A binder at this site has to satisfy two kinds of chemistry at once. An exposed β-strand offers backbone groups that need hydrogen-bond partners once water is displaced, while the helix beside it mixes nonpolar side chains with charged ones. The target is the gamma subunit of pyruvate/ketoisovalerate oxidoreductase from Bacillota, and the design is a 64-residue minibinder. Every structure and every effect on binding described here comes from computation rather than experiment.

Target sequence: MGSKVTEIRWHARGGQGAVTAAKMLAEMALSKDLYFQAFPEYGPERMGAPIQCFNRLSKEPIHMYCGVASPEIVIVVDPSLCDVVDFTAGLPKGSQIAINTGECPATVTEKYNLHDYKVSTVDATRISMDALGRAMPNVPMLGALLKLTGLLSEKEALSFIEDSFGHKFSAKVVKGNVTALQKAFEEVQTVE

Starting binder sequence: QYENAWFTLIQKGKDAVLIGTARNKRTRRYESASVTFPKHSKDTSDYMDKALDLYNRLFPGADF

Here is the predicted structure of the unmutated complex.
């Protein structure tokens, strides 16, 4: 990362656990001596409305407090948003997009005309249903983010899940989240 | 009541500062609180959890 600020934009709906993903990412950043910011950007004020969340990570202090206009990567947690919001807004050519969908990247690229970007997909909803018994795509999508950006290795990320969750949740919940992250690393697909 | 829980992690020397922010629905203003703790502690996750629990008490409804 050098002196570069890594900027990430998340597209989700209110109530989908963006704070949980941001807390985990913050702990990981701190372990790497990185500076971290997480900011919301709001649309209509109602539950379930489309929202954007931003993260910044840097080896240097971060003095910006504005939203992220040109992210390095976009994470679409709720695939229904692909038809509702312009999730490519401000995204530089060649930047990365990761979408929670069971469709392959080639299909999604054609469907939404994403030819200017490096598109990845992972079925985070299915992964979380299989691993946790409920649709909680925020952890698998975080896993996809980590794999695509290289912010942490899979081993480092799994270790943090075990350490962070082991004090707070049952062994079953910890194992479920470990499995979800592993599957996200294994199953994320990228086609340019 | 509050909404739109958000946090920022800042590093200051040997310390980390976790800043929690939420929007007051009545005033429409963002309000913040901060907790400082030693970075690279075995207890880092506990410090962050306690900070977020505190923010949930300070900003009811925000869901930190």
């Amino acid at each position: 990362m050098g002196s570069k600020v890594t900027e990430i934009r998340w597209h989700a709906r209110g109530g989908q656990g963006a704070v949980t993903a941001a807390k985990m990412l913050a702990e990981m950043a701190l372990s790497k001596d990185l500076y971290f910011q997480a900011f919301p950007e709001y649309g209509p004020e109602r539950m379930g409305a489309p929202i954007q969340c931003f993260n910044r990570l840097s080896k240097e202090p971060i003095h910006m407090y504005c939203g992220v206009a040109s992210p390095e990567i976009v994470i679409v947690v709720d695939p229904s948003l692909c038809d509702v919001v312009d999730f490519t807004a401000g995204l530089p050519k060649g930047s990365q997009i990761a979408i929670n969908t069971g469709e392959c990247p080639a299909t999604v690229t054609e469907k939404y005309n994403l030819h200017d970007y490096k598109v990845s997909t992972v079925d985070a909803t299915r992964i979380s249903m299989d691993a946790l018994g409920r649709a909680m795509p925020n952890v698998p999508m975080l896993g996809a983010l980590l794999k695509l950006t290289g912010l942490l290795s899979e081993k480092e990320a799994l270790s943090f899940i075990e350490d962070s969750f082991g004090h707070k949740f049952s062994a079953k919940v910890v194992k479920g989240n470990v499995t979800a992250l592993q599957k996200a690393f294994e199953e994320v697909q990228t086609v340019e | 009541q509050y909404e739109n829980a958000w946090f920022t992690l800042i590093q200051k020397g040997k310390d980390a500062v976790l800043i929690g922010t939420a929007r007051n629905k009545r005033t429409r203003r963002y309000e913040s609180a901060s907790v400082t703790f030693p970075k690279h502690s075995k207890d880092t996750s506990d410090y962050m959890d306690k900070a977020l629990d505190l923010y949930n008490r300070l900003f009811p409804g925000a869901d930190f």

In the starting model, the binder's first strand pairs with the target's strand, with backbone hydrogen bonds from binder Phe7 to target Ala38 and from binder Leu9 to target Phe36. The binder's helix lies against target Lys23 and Glu27. This design is the current lead, and each variant is made from, and compared with, the lead of the moment.

In terms of predicted binding, His40→Lys is neither a gain nor a loss relative to the current lead. Neither side chain keeps a lasting contact with the target from this binder loop, so the added positive charge apparently finds no partner. Binder Phe7 loses its contact with target Ala26, at no evident cost.

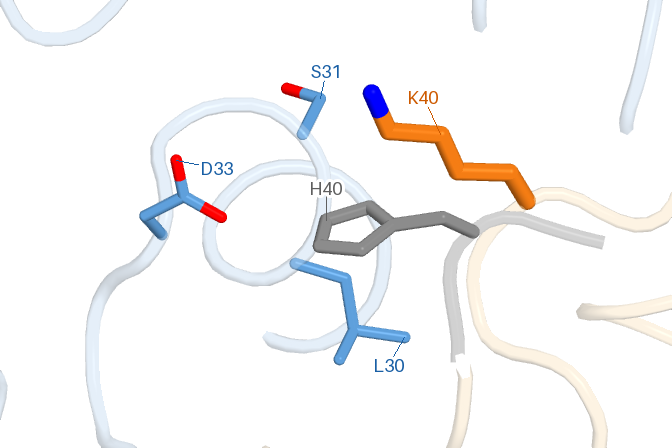
His40→Lys near target Leu30, Ser31 and Asp33, with the old side chain in gray, the new one in orange and target residues in blue. These views use one predicted model apiece and draw its polar contacts as dashes; a bond that most other predictions lack is treated as absent in the text.

With Glu3→Arg, predicted affinity is diminished versus the current lead. The glutamate, in the binder's N-terminal loop, has no persistent target partner, and the arginine variant cannot be placed reliably on the target. Reversing a charge can matter at a distance, but the contacts do not explain this result.

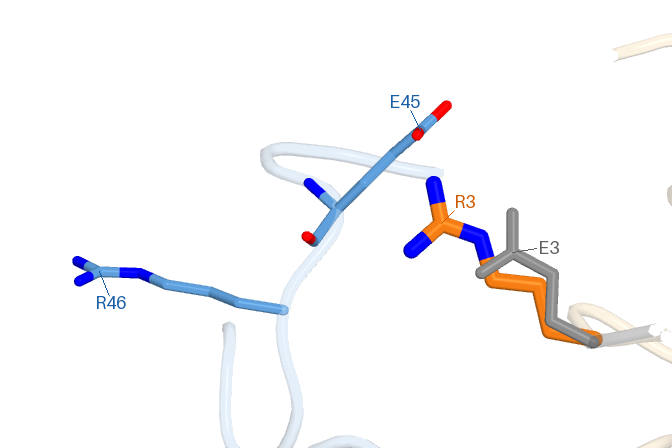
Glu3→Arg, with the variant superimposed on the earlier design's pose, near target Glu45 and Arg46.

No effect on affinity is expected from Met48→Val. Methionine reaches from the binder's helix to target Lys23 and Glu27, whereas the shorter valine holds on to neither. These contacts seem dispensable here, but with nothing gained, methionine stays.

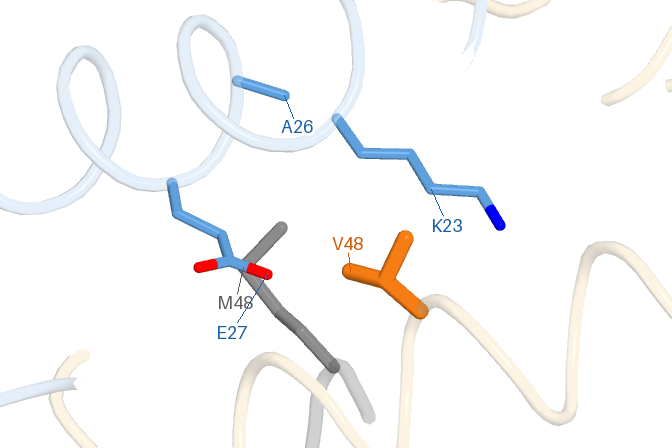
Met48→Val beside target Lys23, Ala26 and Glu27.

In modelled binding, Arg23→Asn is level with the current lead. This position on the binder's second strand does not engage the target with either residue, which probably explains why its charge can go. Binder Phe7 again slips away from target Ala26 without a clear penalty.

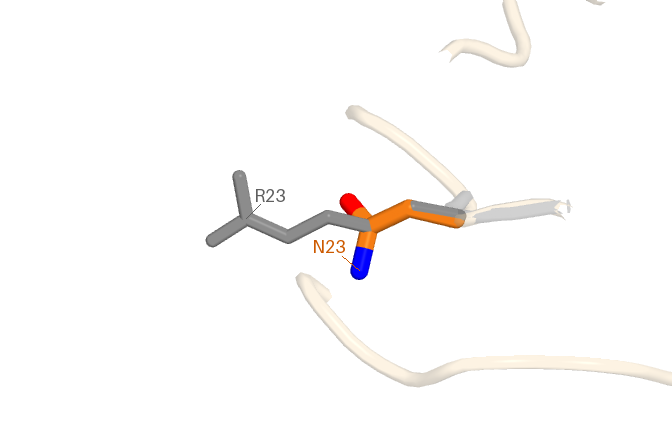
Arg23→Asn, with the old binder superimposed on the new pose and no target residue near enough to draw.

Leu9→Glu leaves computed affinity below that of the current lead. Besides pairing its backbone with target Phe36, the leucine rests against Ala26 and Leu30 on the target's helix. The glutamate variant has no dependable bound arrangement, so its contacts are unknown. A likely reason for the loss is that a carboxylate would have to shed water against a nonpolar patch that offers nothing in return.

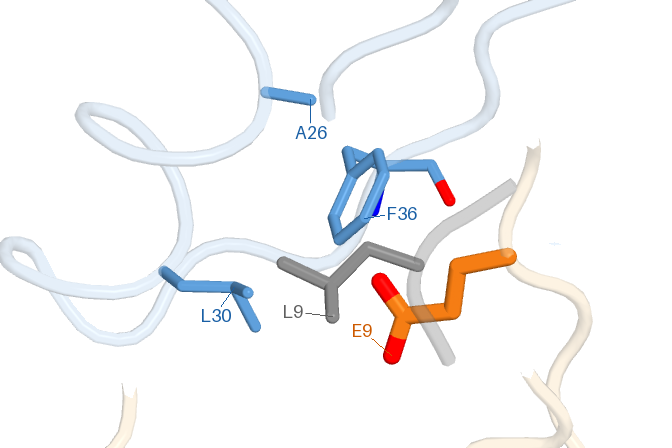
Leu9→Glu among target Ala26, Leu30 and Phe36.

The predicted effect of Gln11→Pro on affinity is strongly beneficial. Glutamine, on the binder's first strand, lies against target Leu30 and Asp33 and hydrogen-bonds to the backbone of Leu34. Proline gives up that bond and sets its ring against target Asp33, Leu34 and Tyr35. Proline often disrupts strands because it lacks a backbone NH, but here its compact shape and restricted backbone may suit the place where the target's loop runs into its strand. This variant becomes the current lead.

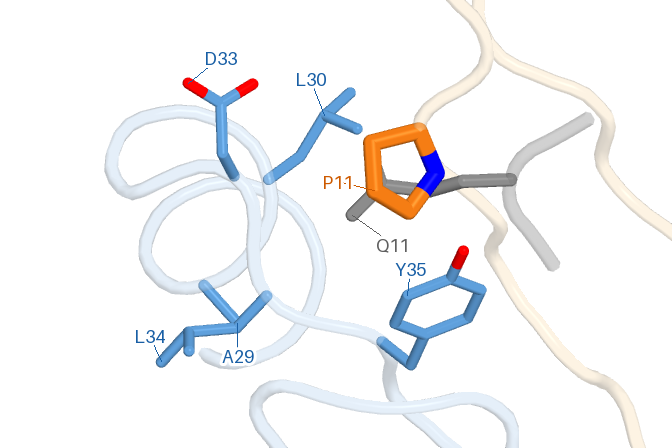
Gln11→Pro with target Ala29, Leu30, Asp33, Leu34 and Tyr35.

For predicted binding, Thr8→Glu is neither an advance nor a setback. Threonine, on the binder's pairing strand, only grazes target Phe36 and Gln37, and the longer glutamate settles against Gln37. Side chains alternate sides along a strand, so this one should point away from the nonpolar patch under binder Leu9, which may be why a charge is tolerated.

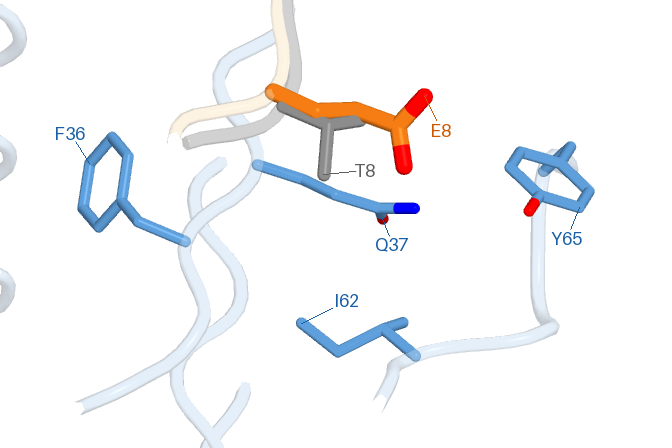
Thr8→Glu near target Phe36, Gln37, Ile62 and Tyr65.

Thr44→Val retains the modelled affinity of the current lead. In the binder's helix, threonine brushes target Glu27 and Leu30, while valine makes firmer contact with Glu27. Exchanging a hydroxyl for a methyl preserves the branched shape, and extra nonpolar surface beside a charged residue presumably earns little.

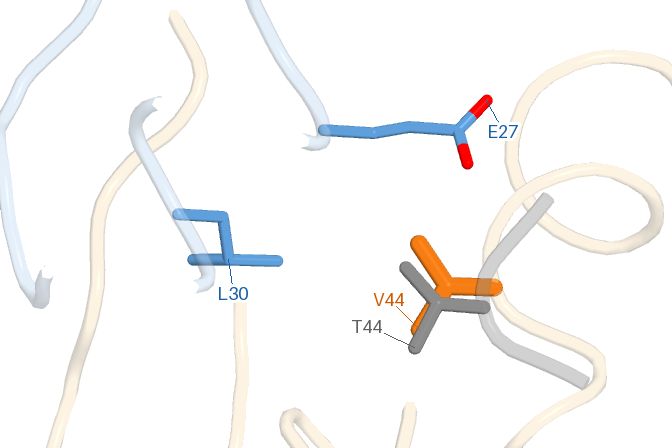
Thr44→Val beside target Glu27 and Leu30.

The expected effect of Lys39→Met on affinity is detrimental. This binder loop lysine does two jobs, lying against target Leu30 and forming a salt bridge with target Asp33. Methionine keeps the Leu30 contact but carries no charge, which points to the missing salt bridge as the cause.

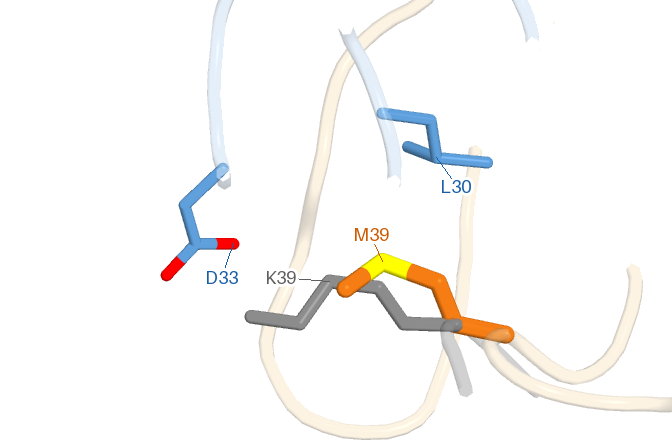
Lys39→Met with target Leu30 and Asp33.

In terms of computed binding, Phe64→Lys is a step backward from the current lead. The binder's C-terminal phenylalanine only skims target Val19, and lysine has a similarly faint contact with target Tyr42. More happens elsewhere: binder Trp6 gains contact with target Cys66 and binder Ser45 hydrogen-bonds to target Lys23, but binder Phe7 loses its packing against target Ala26, Phe36 and Ala38. The terminal ring may therefore act indirectly, helping to keep Phe7 seated.

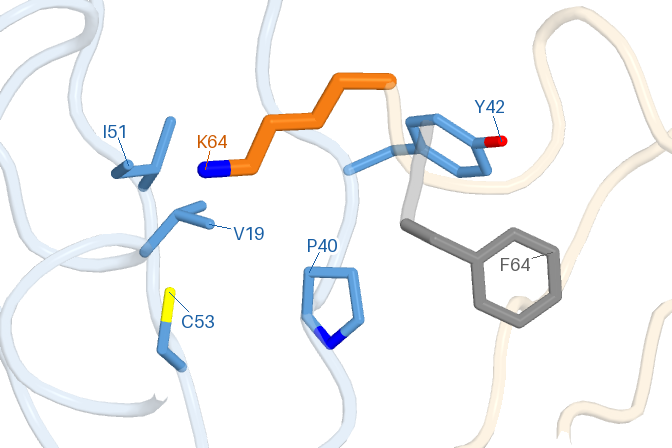
Phe64→Lys, with the old binder superimposed on the new pose, near target Val19, Pro40 and Tyr42.

With Thr8→Asn, predicted affinity stays where it is. In place of threonine's glancing contacts, asparagine rests against target Gln37 and hydrogen-bonds to it, and binder Trp6 picks up target Cys66. A surface hydrogen bond often merely replaces one to water, which could explain why closer contact with Gln37 again brings no benefit.

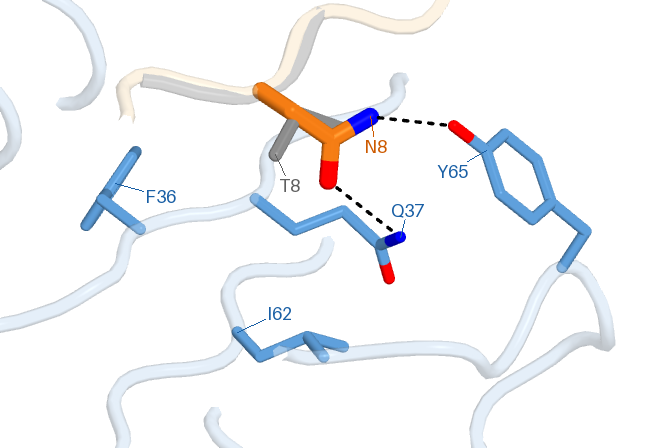
Thr8→Asn near target Phe36, Gln37, Ile62 and Tyr65.

The computed effect of Pro11→Val on affinity is severely detrimental. Valine makes a backbone hydrogen bond to target Tyr35 but loses proline's packing along Asp33, Leu34 and Tyr35. Although valine is similar in size and usually comfortable in strands, it apparently cannot reproduce the fit of the ring.

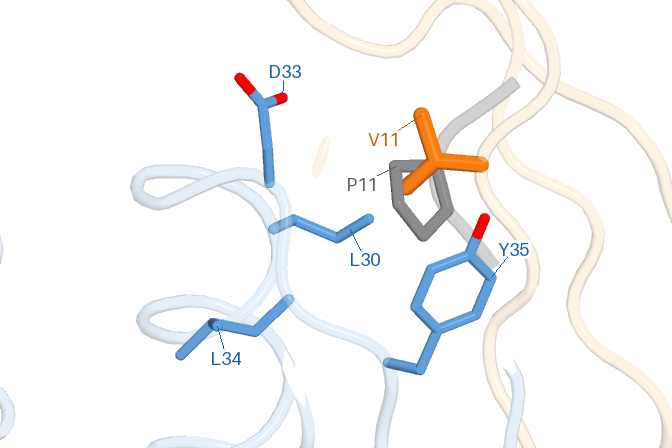
Pro11→Val with target Leu30, Asp33, Leu34 and Tyr35.

In predicted binding, Phe7→Tyr is an improvement over the current lead. Tyrosine keeps the backbone hydrogen bond to target Ala38 and the packing against Phe36 and Ala38, while trading contact with target Ala26 for Pro40. The added hydroxyl shows no hydrogen bond to the target, so the gain may come from how the longer side chain sits. The replacement joins Pro11 in the current lead.

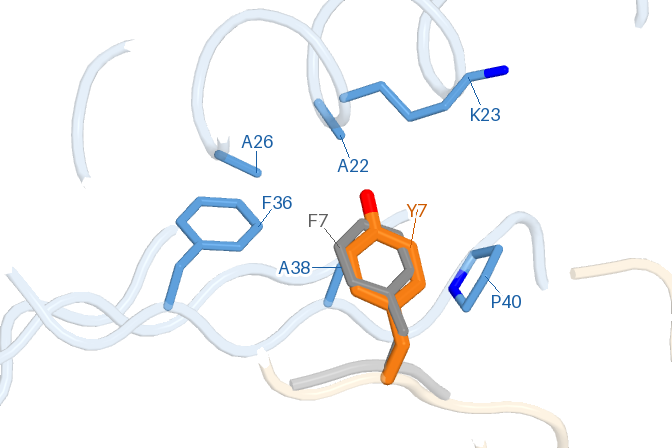
Phe7→Tyr among target Ala22, Lys23, Ala26, Phe36, Ala38 and Pro40.

Phe64→Tyr preserves the current lead's expected affinity. Phenylalanine now grazes target Pro40, and tyrosine lightly touches both Val19 and Pro40. Set beside the lysine result, this suggests that an aromatic ring is useful at the binder's terminus and that a hydroxyl adds little. Phenylalanine is kept.

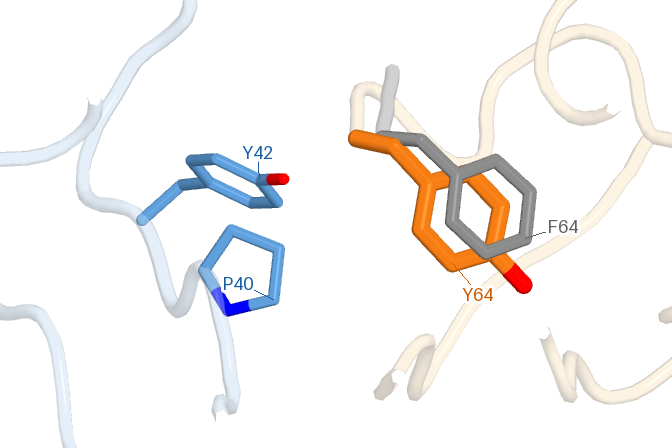
Phe64→Tyr near target Pro40 and Tyr42.

The modelled effect of Pro11→Phe on affinity is strongly detrimental. Phenylalanine touches target Asp33, Leu34 and Tyr35, as proline does, and adds Leu30, but the surrounding interface shifts. Binder Leu9 trades packing against target Ala26 for Phe36, binder Phe37 replaces binder Ala16 against target Leu30, binder His40 hydrogen-bonds to target Asp33, and binder Trp6 leaves target Gln37. As with glutamine and valine, new contacts seem unable to substitute for proline's geometry.

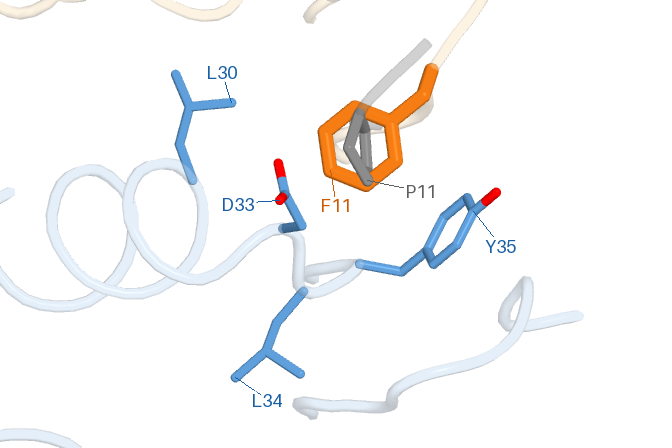
Pro11→Phe with target Leu30, Asp33, Leu34 and Tyr35.

For computed binding, Met48→His is a step back from the current lead. Methionine in this lead rests against target Glu27 alone, whereas histidine touches both Lys23 and Glu27 and hydrogen-bonds to the glutamate. The contacts alone do not account for the loss, though a rigid ring may be awkward to accommodate between the two helices.

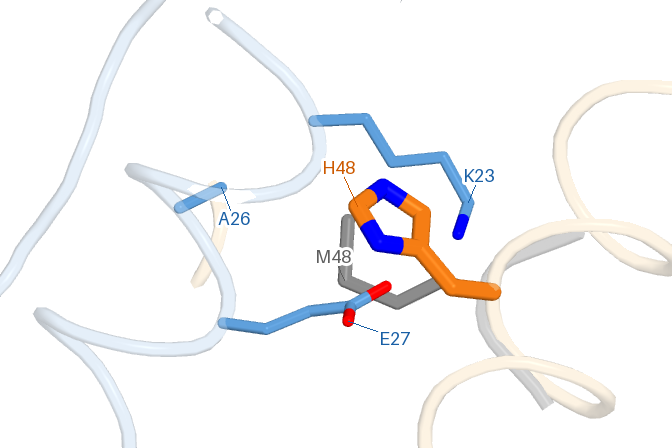
Met48→His beside target Lys23, Ala26 and Glu27.

With Met48→Tyr, predicted affinity falls below that of the current lead. Tyrosine exchanges the contact with target Glu27 for Lys23 and Ala26. Meanwhile, binder Leu52 loses target Lys23, and binder Lys42 meets target His167. Since valine is tolerated in the starting design and both rings fare worse in this one, crowding is a plausible explanation.

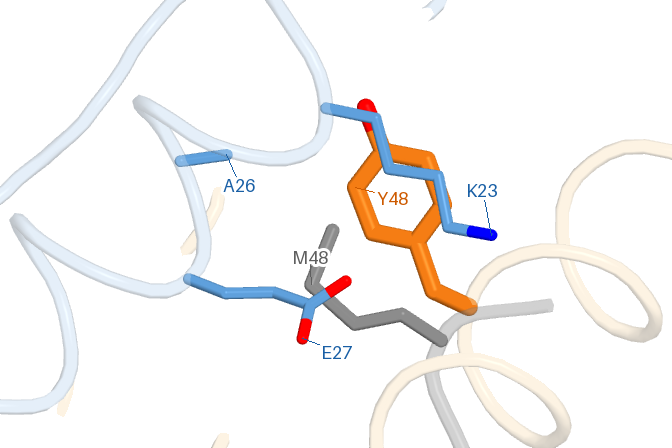
Met48→Tyr beside target Lys23, Ala26 and Glu27.

The best design overall is Gln11→Pro + Phe7→Tyr. It is predicted to bind far better than the starting design, and its interface is modelled with confidence.

Final binder sequence: QYENAWYTLIPKGKDAVLIGTARNKRTRRYESASVTFPKHSKDTSDYMDKALDLYNRLFPGADF

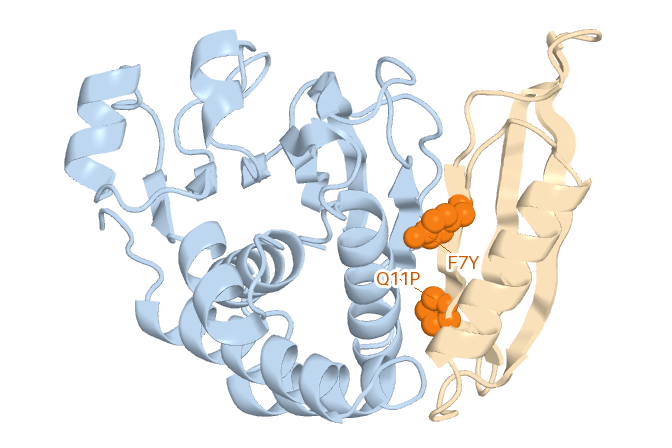
The final complex, with the target in pale blue, the binder in pale orange and the side chains from Gln11→Pro + Phe7→Tyr as orange spheres.

The predictions favor a binder that pairs a strand with target Phe36 and Ala38 and fits its side chains closely around that pairing. On the binder, this means tyrosine at position 7 reaching target Pro40, a nonpolar residue such as leucine at 9 over target Ala26 and Leu30, and above all proline at 11 against target Asp33, Leu34 and Tyr35. Complementary charges border this core, with binder Lys39 meeting target Asp33. Binder Asp49 likewise meets target Lys23 and Lys168, and binder Trp6 covers target Gln37, Phe39 and Tyr65, although no variant tests either position.

Binder positions 8, 23, 40 and 44 tolerate the replacements tried, and position 64 accepts phenylalanine or tyrosine. The predictions disfavor arginine at 3, glutamate at 9, giving up proline at 11, removing the charge at 39, aromatic rings at 48 and lysine at 64. At this site, an extra contact or hydrogen bond is not by itself a reason to expect tighter binding.